Designing a nanobody against the Ost3/OST6 subunit from Mortierellaceae

The target is the Ost3/OST6 subunit of oligosaccharyl transferase from the fungal family Mortierellaceae, possibly just one domain of it. The site is a largely hydrophobic surface where helices meet exposed loops. Every structure and binding outcome here comes from computation, with nothing measured in the lab.

Target sequence: MPFMALAQAPDPLSDKIAVLQATAMAHNGIIQLDSNSFDNMLSKPRNYSVVVLFTAMSPEFKCIPCKNFDPEFKLVASSWSKIPDRKRLFFGIVDFKDGQQVFQKFGMVSAPSLLYFPTGDSNQELPDFDRFDFNSR

Starting nanobody: QVQLVESGGGLVRPGGSLRLSCAASGSSIKDFVMGWYRQAPGKQRELVARITILGSTKYADSVKGRFTISRDNAKNAVYLQMNSLKPEDTAVYYCNARDFSGSGDDYWGQGTQVTVSS

Here is the predicted structure of the unmutated complex.
């Protein structure tokens, strides 16, 4: 190669999305999270959306709703991963044993809980999420 | 199965302080989200303060900076320190326990009356 063209600097958001896509592909649409990887994935700016399942699967909790919902969440995530993506949406799971700092930061009062994090172009902290309660009644 | 008993209520003048206690029995509260609710005459029961199993707290806006919730898992008890009391804090105060694991039902105490009056 007699000369080199100037390389464009990598776009950090494009690199981040590529890593998330590869991780999701390797795990049937699921990105397993601990406290550090949660903070990295949800950091702003963010040009993708994330649905995160907060769960507690350790036996000491005896969380029947967690056990019942886990396969349903994974089914939705795997089905989504097979659709040609016009929206950038990722599915994460954070278990209490691996994500206590995140559970504490969000003041989580129960498991399982489902939070949706839309795109965010600013340094706004997670005020923009929807919560779904699985344990009504 | 947990049973909750509140104490520490009473009559106090504006600007005074009270400390409510909630004694739990039957099960350890370590895996329960604990809370204080209140119900004033003619109003619906409202959250005053709650504390999660990891110690994160939430307060109603009307009590922020004046009330402090705390828990002592070793004594199986929850407290509400109430400072700078106002007539609008007059209510029956209830202790609440909710299992973190999402088992559904809340457990409630019988309530303790707090009256703030001249």
């Amino acid at each position: 190669m007699p000369f080199m063209a100037l390389a464009q600097a990598p776009d950090p958001l494009s690199d981040k999305i590529a890593v998330l896509q590869a991780t999701a592909m390797a795990h049937n649409g699921i990105i397993q999270l601990d406290s550090n990887s949660f903070d990295n994935m949800l950091s702003k700016p963010r040009n993708y959306s994330v649905v995160v399942l907060f769960t507690a699967m350790s036996p000491e909790f005896k969380c029947i709703p967690c056990k019942n919902f886990d396969p349903e969440f994974k089914l939705v995530a795997s089905s989504w991963s097979k659709i040609p993506d016009r929206k950038r949406l990722f599915f994460g799971i954070v278990d209490f044993k691996d994500g206590q700092q995140v559970f504490q930061k969000f003041g989580m009062v129960s498991a399982p809980s489902l939070l949706y994090f839309p795109t965010g172009d600013s340094n706004q902290e997670l005020p923009d999420f929807d919560r779904f309660d699985f344990n009504s009644r | 199965q947990v049973q909750l008993v509140e104490s520490g209520g009473g009559l106090v003048r504006p600007g005074g302080s009270l400390r409510l206690s909630c004694a739990a029995s039957g099960s350890s509260i370590k895996d329960f989200v604990m809370g204080w609710y209140r119900q004033a005459p003619g109003k619906q029961r409202e959250l005053v303060a709650r504390i999660t199993i990891l110690g994160s707290t939430k307060y109603a806006d009307s009590v922020k900076g004046r009330f402090t919730i705390s828990r002592d898992n070793a004594k199986n008890a929850v407290y509400l320190q109430m400072n700078s009391l106002k007539p609008e804090d007059t209510a029956v105060y209830y202790c609440n326990a909710r299992d973190f694991s999402g088992s559904g039902d809340d457990y409630w105490g019988q309530g303790t009356q707090v009256t703030v009056s001249s």

Numbering runs sequentially along each chain, with no antibody scheme. In the starting model, the binder's F100 in CDR3 nestles among target F61, F96, F103, V109, S110 and A111, and forms a backbone hydrogen bond with A111. In CDR2, binder I53 and L54 cover the helical patch around target F96, while T52 meets target G107. Binder V33 in CDR1 and R50 in CDR2 flank target V109. Each candidate is compared with the parent sequence, meaning the best design so far, and all mutations are in the binder.

Swap in S56V/F100L and the nanobody ends up a much weaker predicted binder. No reliable pose emerges, so only the old contacts can guide us. Valine lacks the hydroxyl that S56 in CDR2 offers to the backbone of target Q104, and leucine replaces a broad ring in an aromatic pocket with a smaller side chain. Either loss could matter.

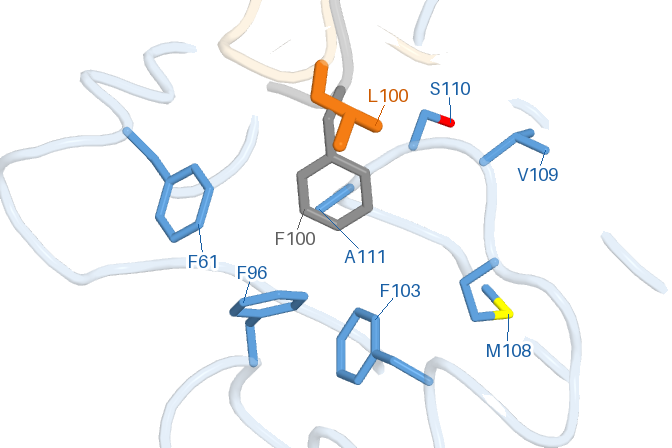
F100L laid onto the parent's pose near target F61, F96 and F103, with the old side chain gray, the new one orange and target residues blue. These views use one predicted model apiece and draw its polar contacts as dashes; the text counts only contacts that most of the models share.

Judged against the parent sequence, S56G/R98Q confers greatly diminished predicted binding. The model cannot place it with confidence. Glycine also gives up the hydrogen bond to target Q104 and may loosen CDR2. R98 in CDR3 has no consistent target contact here, though it could help shape its own loop.

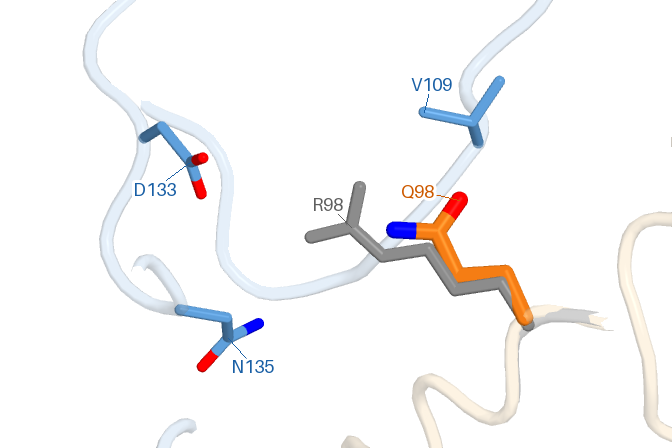
R98Q overlaid on the parent's pose, with target V109, D133 and N135.

For R50N/F100T, the predicted effect on binding is strongly unfavorable. The pose is again uncertain. Asparagine has less reach than the arginine lying against target V109, and small, polar threonine would probably leave much of the F100 pocket empty.

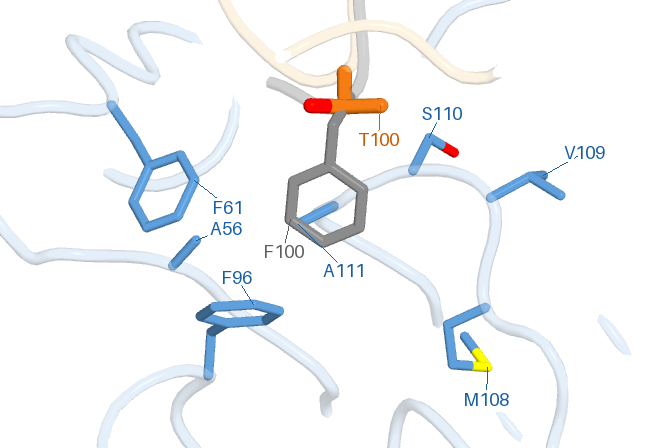
F100T placed in the parent's pose, among target F61, F96, V109 and A111.

Put in F100I/G102R and the result is a far weaker binder in the model, with no dependable pose. Isoleucine keeps position 100 hydrophobic but branches near the backbone and has no flat face. Arginine adds bulk and charge where the backbone of G102 hydrogen-bonds to target N135, which may crowd CDR3.

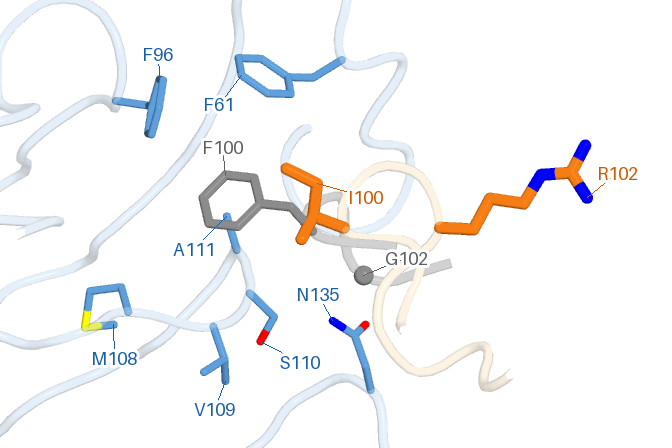
F100I/G102R superimposed on the parent's pose, near target F61, F96, A111 and N135.

Relative to the parent sequence, G102S/S103G confers improved predicted binding. Position 102 trades its hydrogen bond to target N135 for a light touch on target A111, and binder position 103 stays clear of the target before and after. Elsewhere, binder D31 and I53 both gain contact with target F61. Moving the flexible glycine along by one residue may let CDR3 settle differently, though neither mutation is tested alone. Both carry forward.

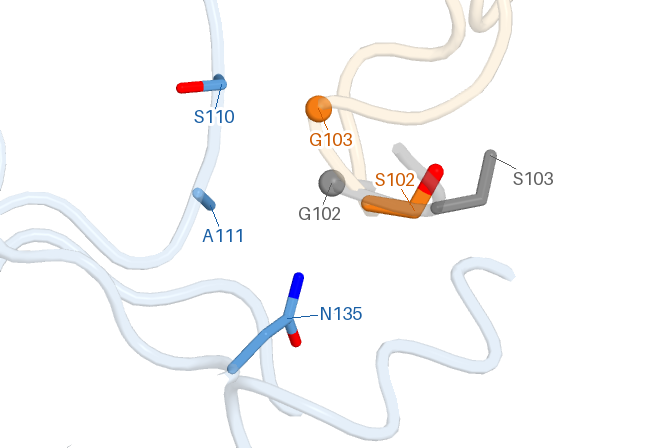
G102S/S103G beside target S110, A111 and N135.

With D31G/D99N, the computed call on binding is favorable. Position 31 in CDR1 loses its contact with target F61, and N99 in CDR3 just grazes target V109 where the aspartate made no lasting contact. These contacts hardly explain the gain, but shedding negative charges beside a hydrophobic site may lower the cost of burying it. Both mutations join the parent sequence. In this new model, binder S102 lies against target P65 and shares a backbone hydrogen bond with target A111, while binder F100 also reaches target M108.

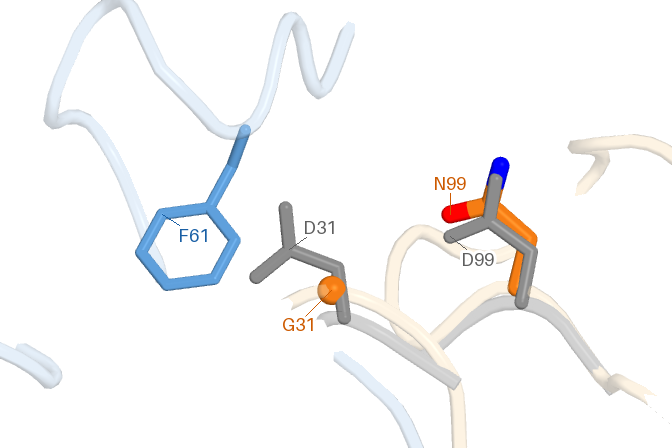
D31G/D99N shown with target F61.

Bring in R50S/S102L and the design is predicted to bind much more weakly. Serine at 50 no longer reaches target V109, and binder F100 loses target M108. L102 keeps the backbone hydrogen bond but leaves target P65 for S110, A111, P112 and F134. A wider spread of contacts is no guarantee of a better design: the leucine may strain the loop, or the gap at 50 may outweigh it.

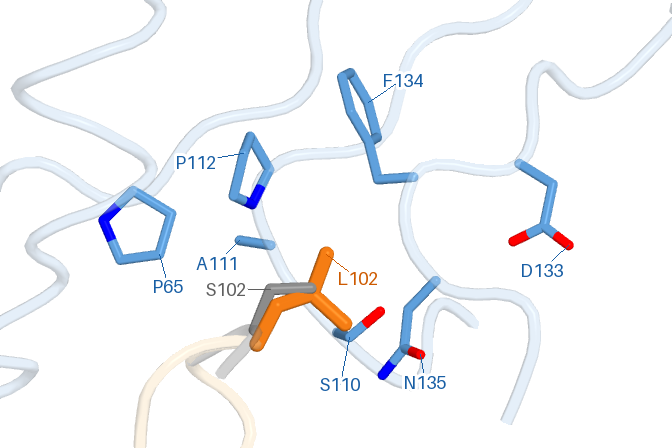
S102L among target P65, S110, A111, P112 and F134.

Compared with the parent sequence, L54Y/S101L confers sharply reduced binding in the prediction. No trustworthy pose is found. L54 fits against target F96, Q100, F103 and Q104, where a longer, rigid tyrosine may not sit well. S101 in CDR3 touches target C63, and leucine might overreach there, but the pair leaves its role open.

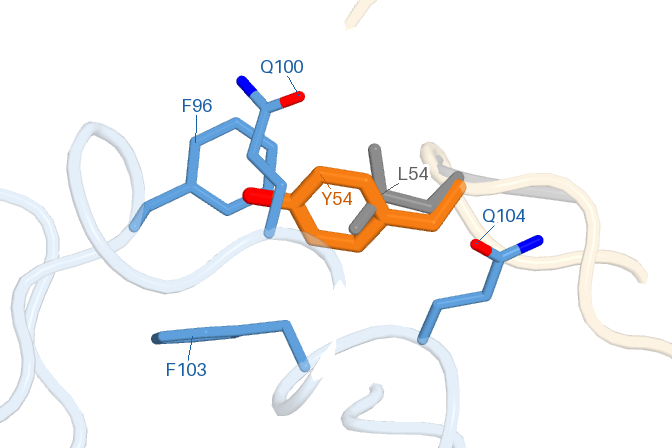
L54Y laid onto the parent's pose, facing target F96, Q100, F103 and Q104.

When I53M/F100I is evaluated, the predicted call is heavily unfavorable. The binder's placement becomes uncertain. I53 and F100 both contact target F61 and F96, so this candidate alters a shared hydrophobic cluster from two sides. Flexible methionine and smaller isoleucine probably fail to reproduce its shape.

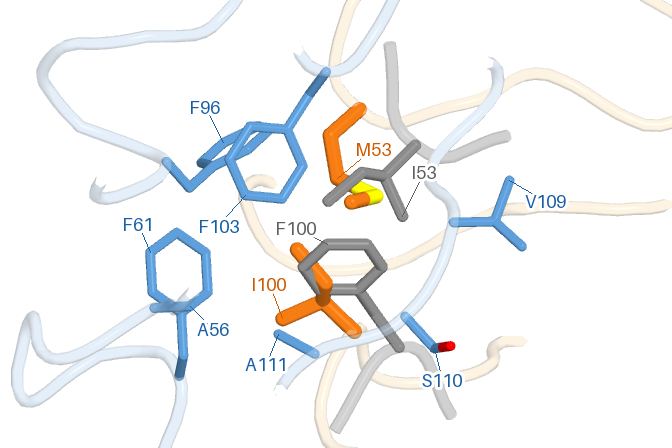
I53M/F100I with target F61, F96, F103 and V109.

Swap in R50Q/S101R and you get a much weaker predicted binder. Glutamine only skims target V109, and binder F100 loses target M108. R101 still contacts target C63, just as serine does, so it adds a charge without finding a new partner. Thinner coverage of V109 may also contribute.

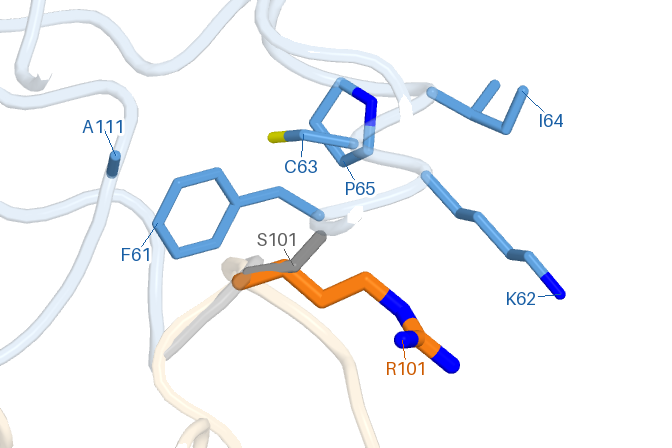
S101R near target F61, K62, C63 and P65.

Against the parent sequence, L54E/R98P confers a steep drop in computed binding. The model settles on no convincing pose. Glutamate would put a charge against target F96 and F103, where leucine suits the nonpolar rings. Proline removes R98's potentially repulsive approach to target R137, but also restricts the backbone at the base of CDR3.

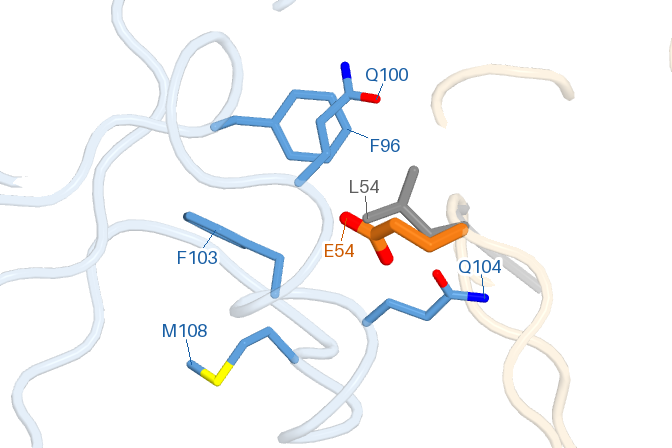
L54E overlaid on the parent's pose, beside target F96, Q100, F103 and Q104.

V33L/S102L comes out as strongly unfavorable for predicted binding. Its pose is too uncertain to read contacts from. V33 already touches target V109, so a longer side chain may push the surfaces apart. S102L has now appeared in separate poor candidates, which hints that the spot by target P65 and A111 prefers something small.

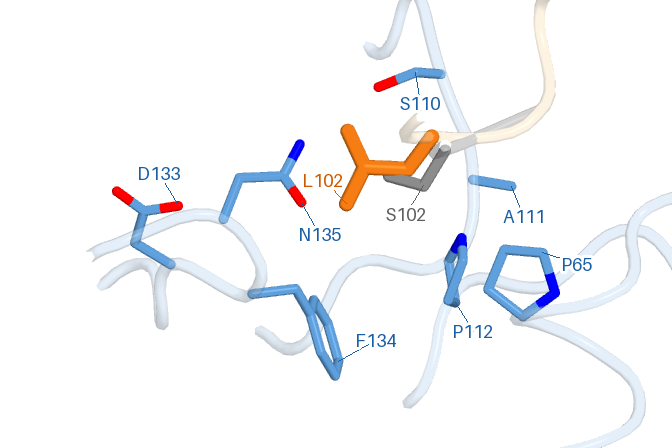
S102L with target P65, A111, P112 and F134.

Introduce I53V/R98Y and the nanobody is expected to be a far weaker binder. No clear pose results. Valine shortens the side chain that meets target F61 and F96, while tyrosine replaces the charge near target R137 with a bulky ring. Any relief from repulsion appears insufficient to rescue the pair.

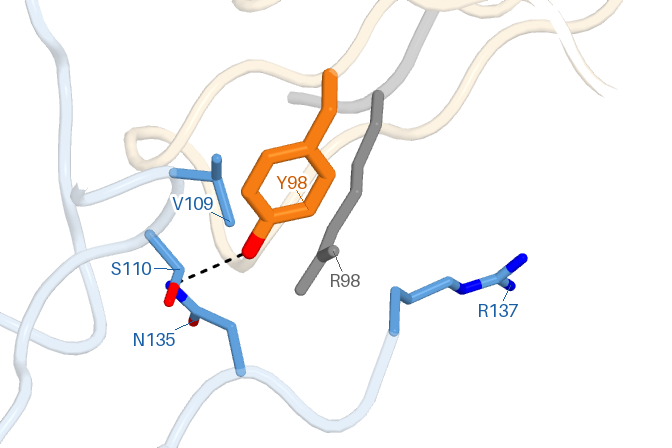
R98Y near target V109, S110, N135 and R137.

Judged against the parent sequence, S56E/R98Q confers much poorer modelled binding. E56 rests against target Q104 but loses serine's hydrogen bond to its backbone, as expected for a carboxylate with no hydrogen to donate. Binder L54 also loses its backbone hydrogen bond to Q104, and binder F100 loses target M108. Q98 only brushes target V109. A loosened CDR2 anchor is a plausible cause, although R98Q could share the blame.

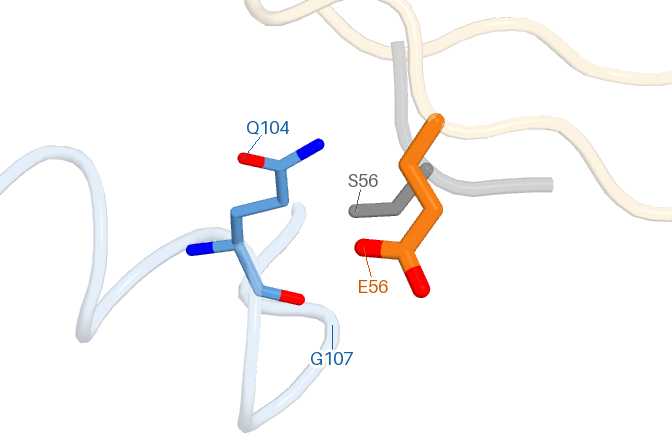
S56E next to target Q104 and G107.

For V33S/F100Y, the predicted verdict on binding is very unfavorable. The complex cannot be modelled confidently. Serine removes nonpolar surface from beside target V109. Tyrosine keeps the ring at 100 but adds a hydroxyl, which would need both room and a hydrogen-bond partner in a greasy pocket.

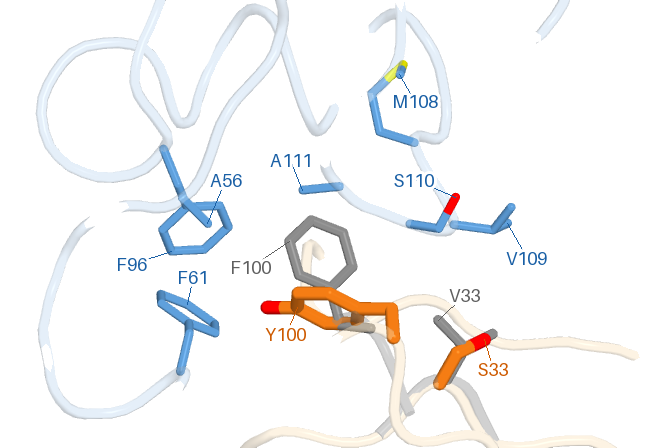
F100Y/V33S placed in the parent's pose, near target F61, F96 and V109.

Swap in R50Y/S101V and the design ends up a stronger predicted binder. Y50 keeps target V109 and adds target F134, while V101 extends from target C63 to F61 and P65 as well. Binder S102 gains a further hydrogen bond to the backbone of target A111. An aromatic ring and a compact nonpolar side chain seem to suit these hydrophobic edges, though the credit cannot be divided. Binder F100 loses target M108 here too, so that loss alone is unlikely to explain the earlier setbacks. Both mutations carry forward.

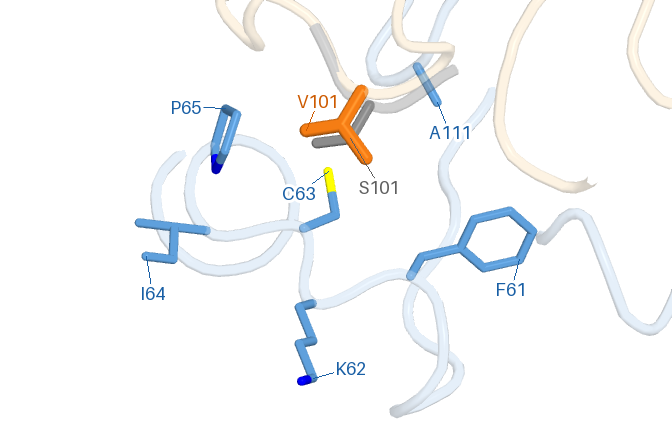
S101V beside target F61, C63 and P65.

Relative to this parent sequence, T52Y/F100Y confers greatly diminished predicted binding. The pose is no longer well defined. T52 sits against target G107, essentially against backbone, where a large ring may not fit. F100Y again brings a hydroxyl into the hydrophobic pocket. The parent sequence stays.

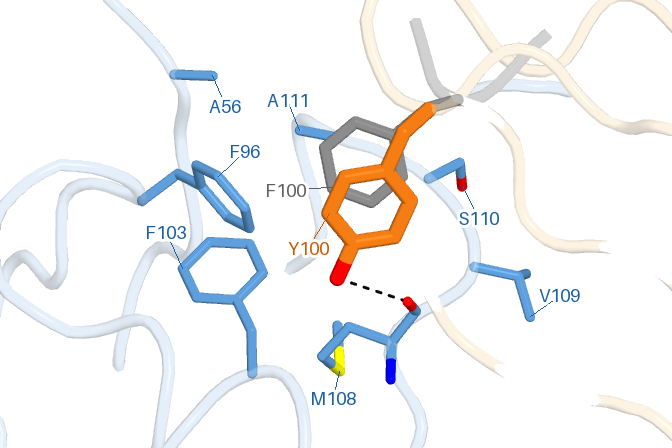
F100Y among target F96, F103, M108, V109 and A111.

The best design overall therefore carries D31G/R50Y/D99N/S101V/G102S/S103G. It is predicted to bind far better than the starting nanobody, and its modelled interface is confident.

Final sequence: QVQLVESGGGLVRPGGSLRLSCAASGSSIKGFVMGWYRQAPGKQRELVAYITILGSTKYADSVKGRFTISRDNAKNAVYLQMNSLKPEDTAVYYCNARNFVSGGDDYWGQGTQVTVSS

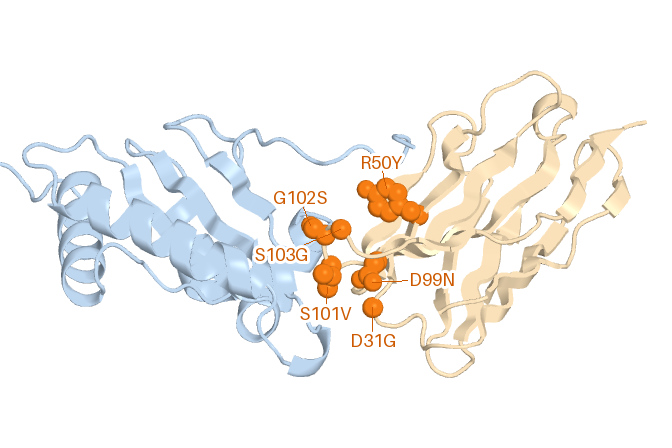
The whole final complex, with the target pale blue, the binder pale orange and side chains that differ from the start as orange spheres.

So what does this target want? The predictions favor a hydrophobic core with phenylalanine at binder position 100, supported by I53 and L54 against target F61, F96 and F103. Around it they favor a small T52 by target G107, and S56 hydrogen-bonding to the backbone of target Q104. In CDR3, compact V101 covers target F61, C63 and P65, while small, polar S102 secures the backbone of target A111. The best design pairs these with glycines at 31 and 103 and a neutral residue at 99.

On the other flank, the predictions favor V33 and an aromatic residue at 50 against target V109 and F134. In the final model, binder R98 and framework L47 also touch F134, and framework Y37 hydrogen-bonds to its backbone.

The models argue against replacing F100, even with tyrosine or another hydrophobic residue, and against shorter polar residues at 50, charge at 54 or 101, bulk at 52 or 102, and losing the hydroxyl at 56. Every candidate that replaces R98 also fares poorly, despite that residue's approach to target R137 in an intermediate design. Since all mutations come in pairs, the recurring patterns deserve more weight than any single substitution.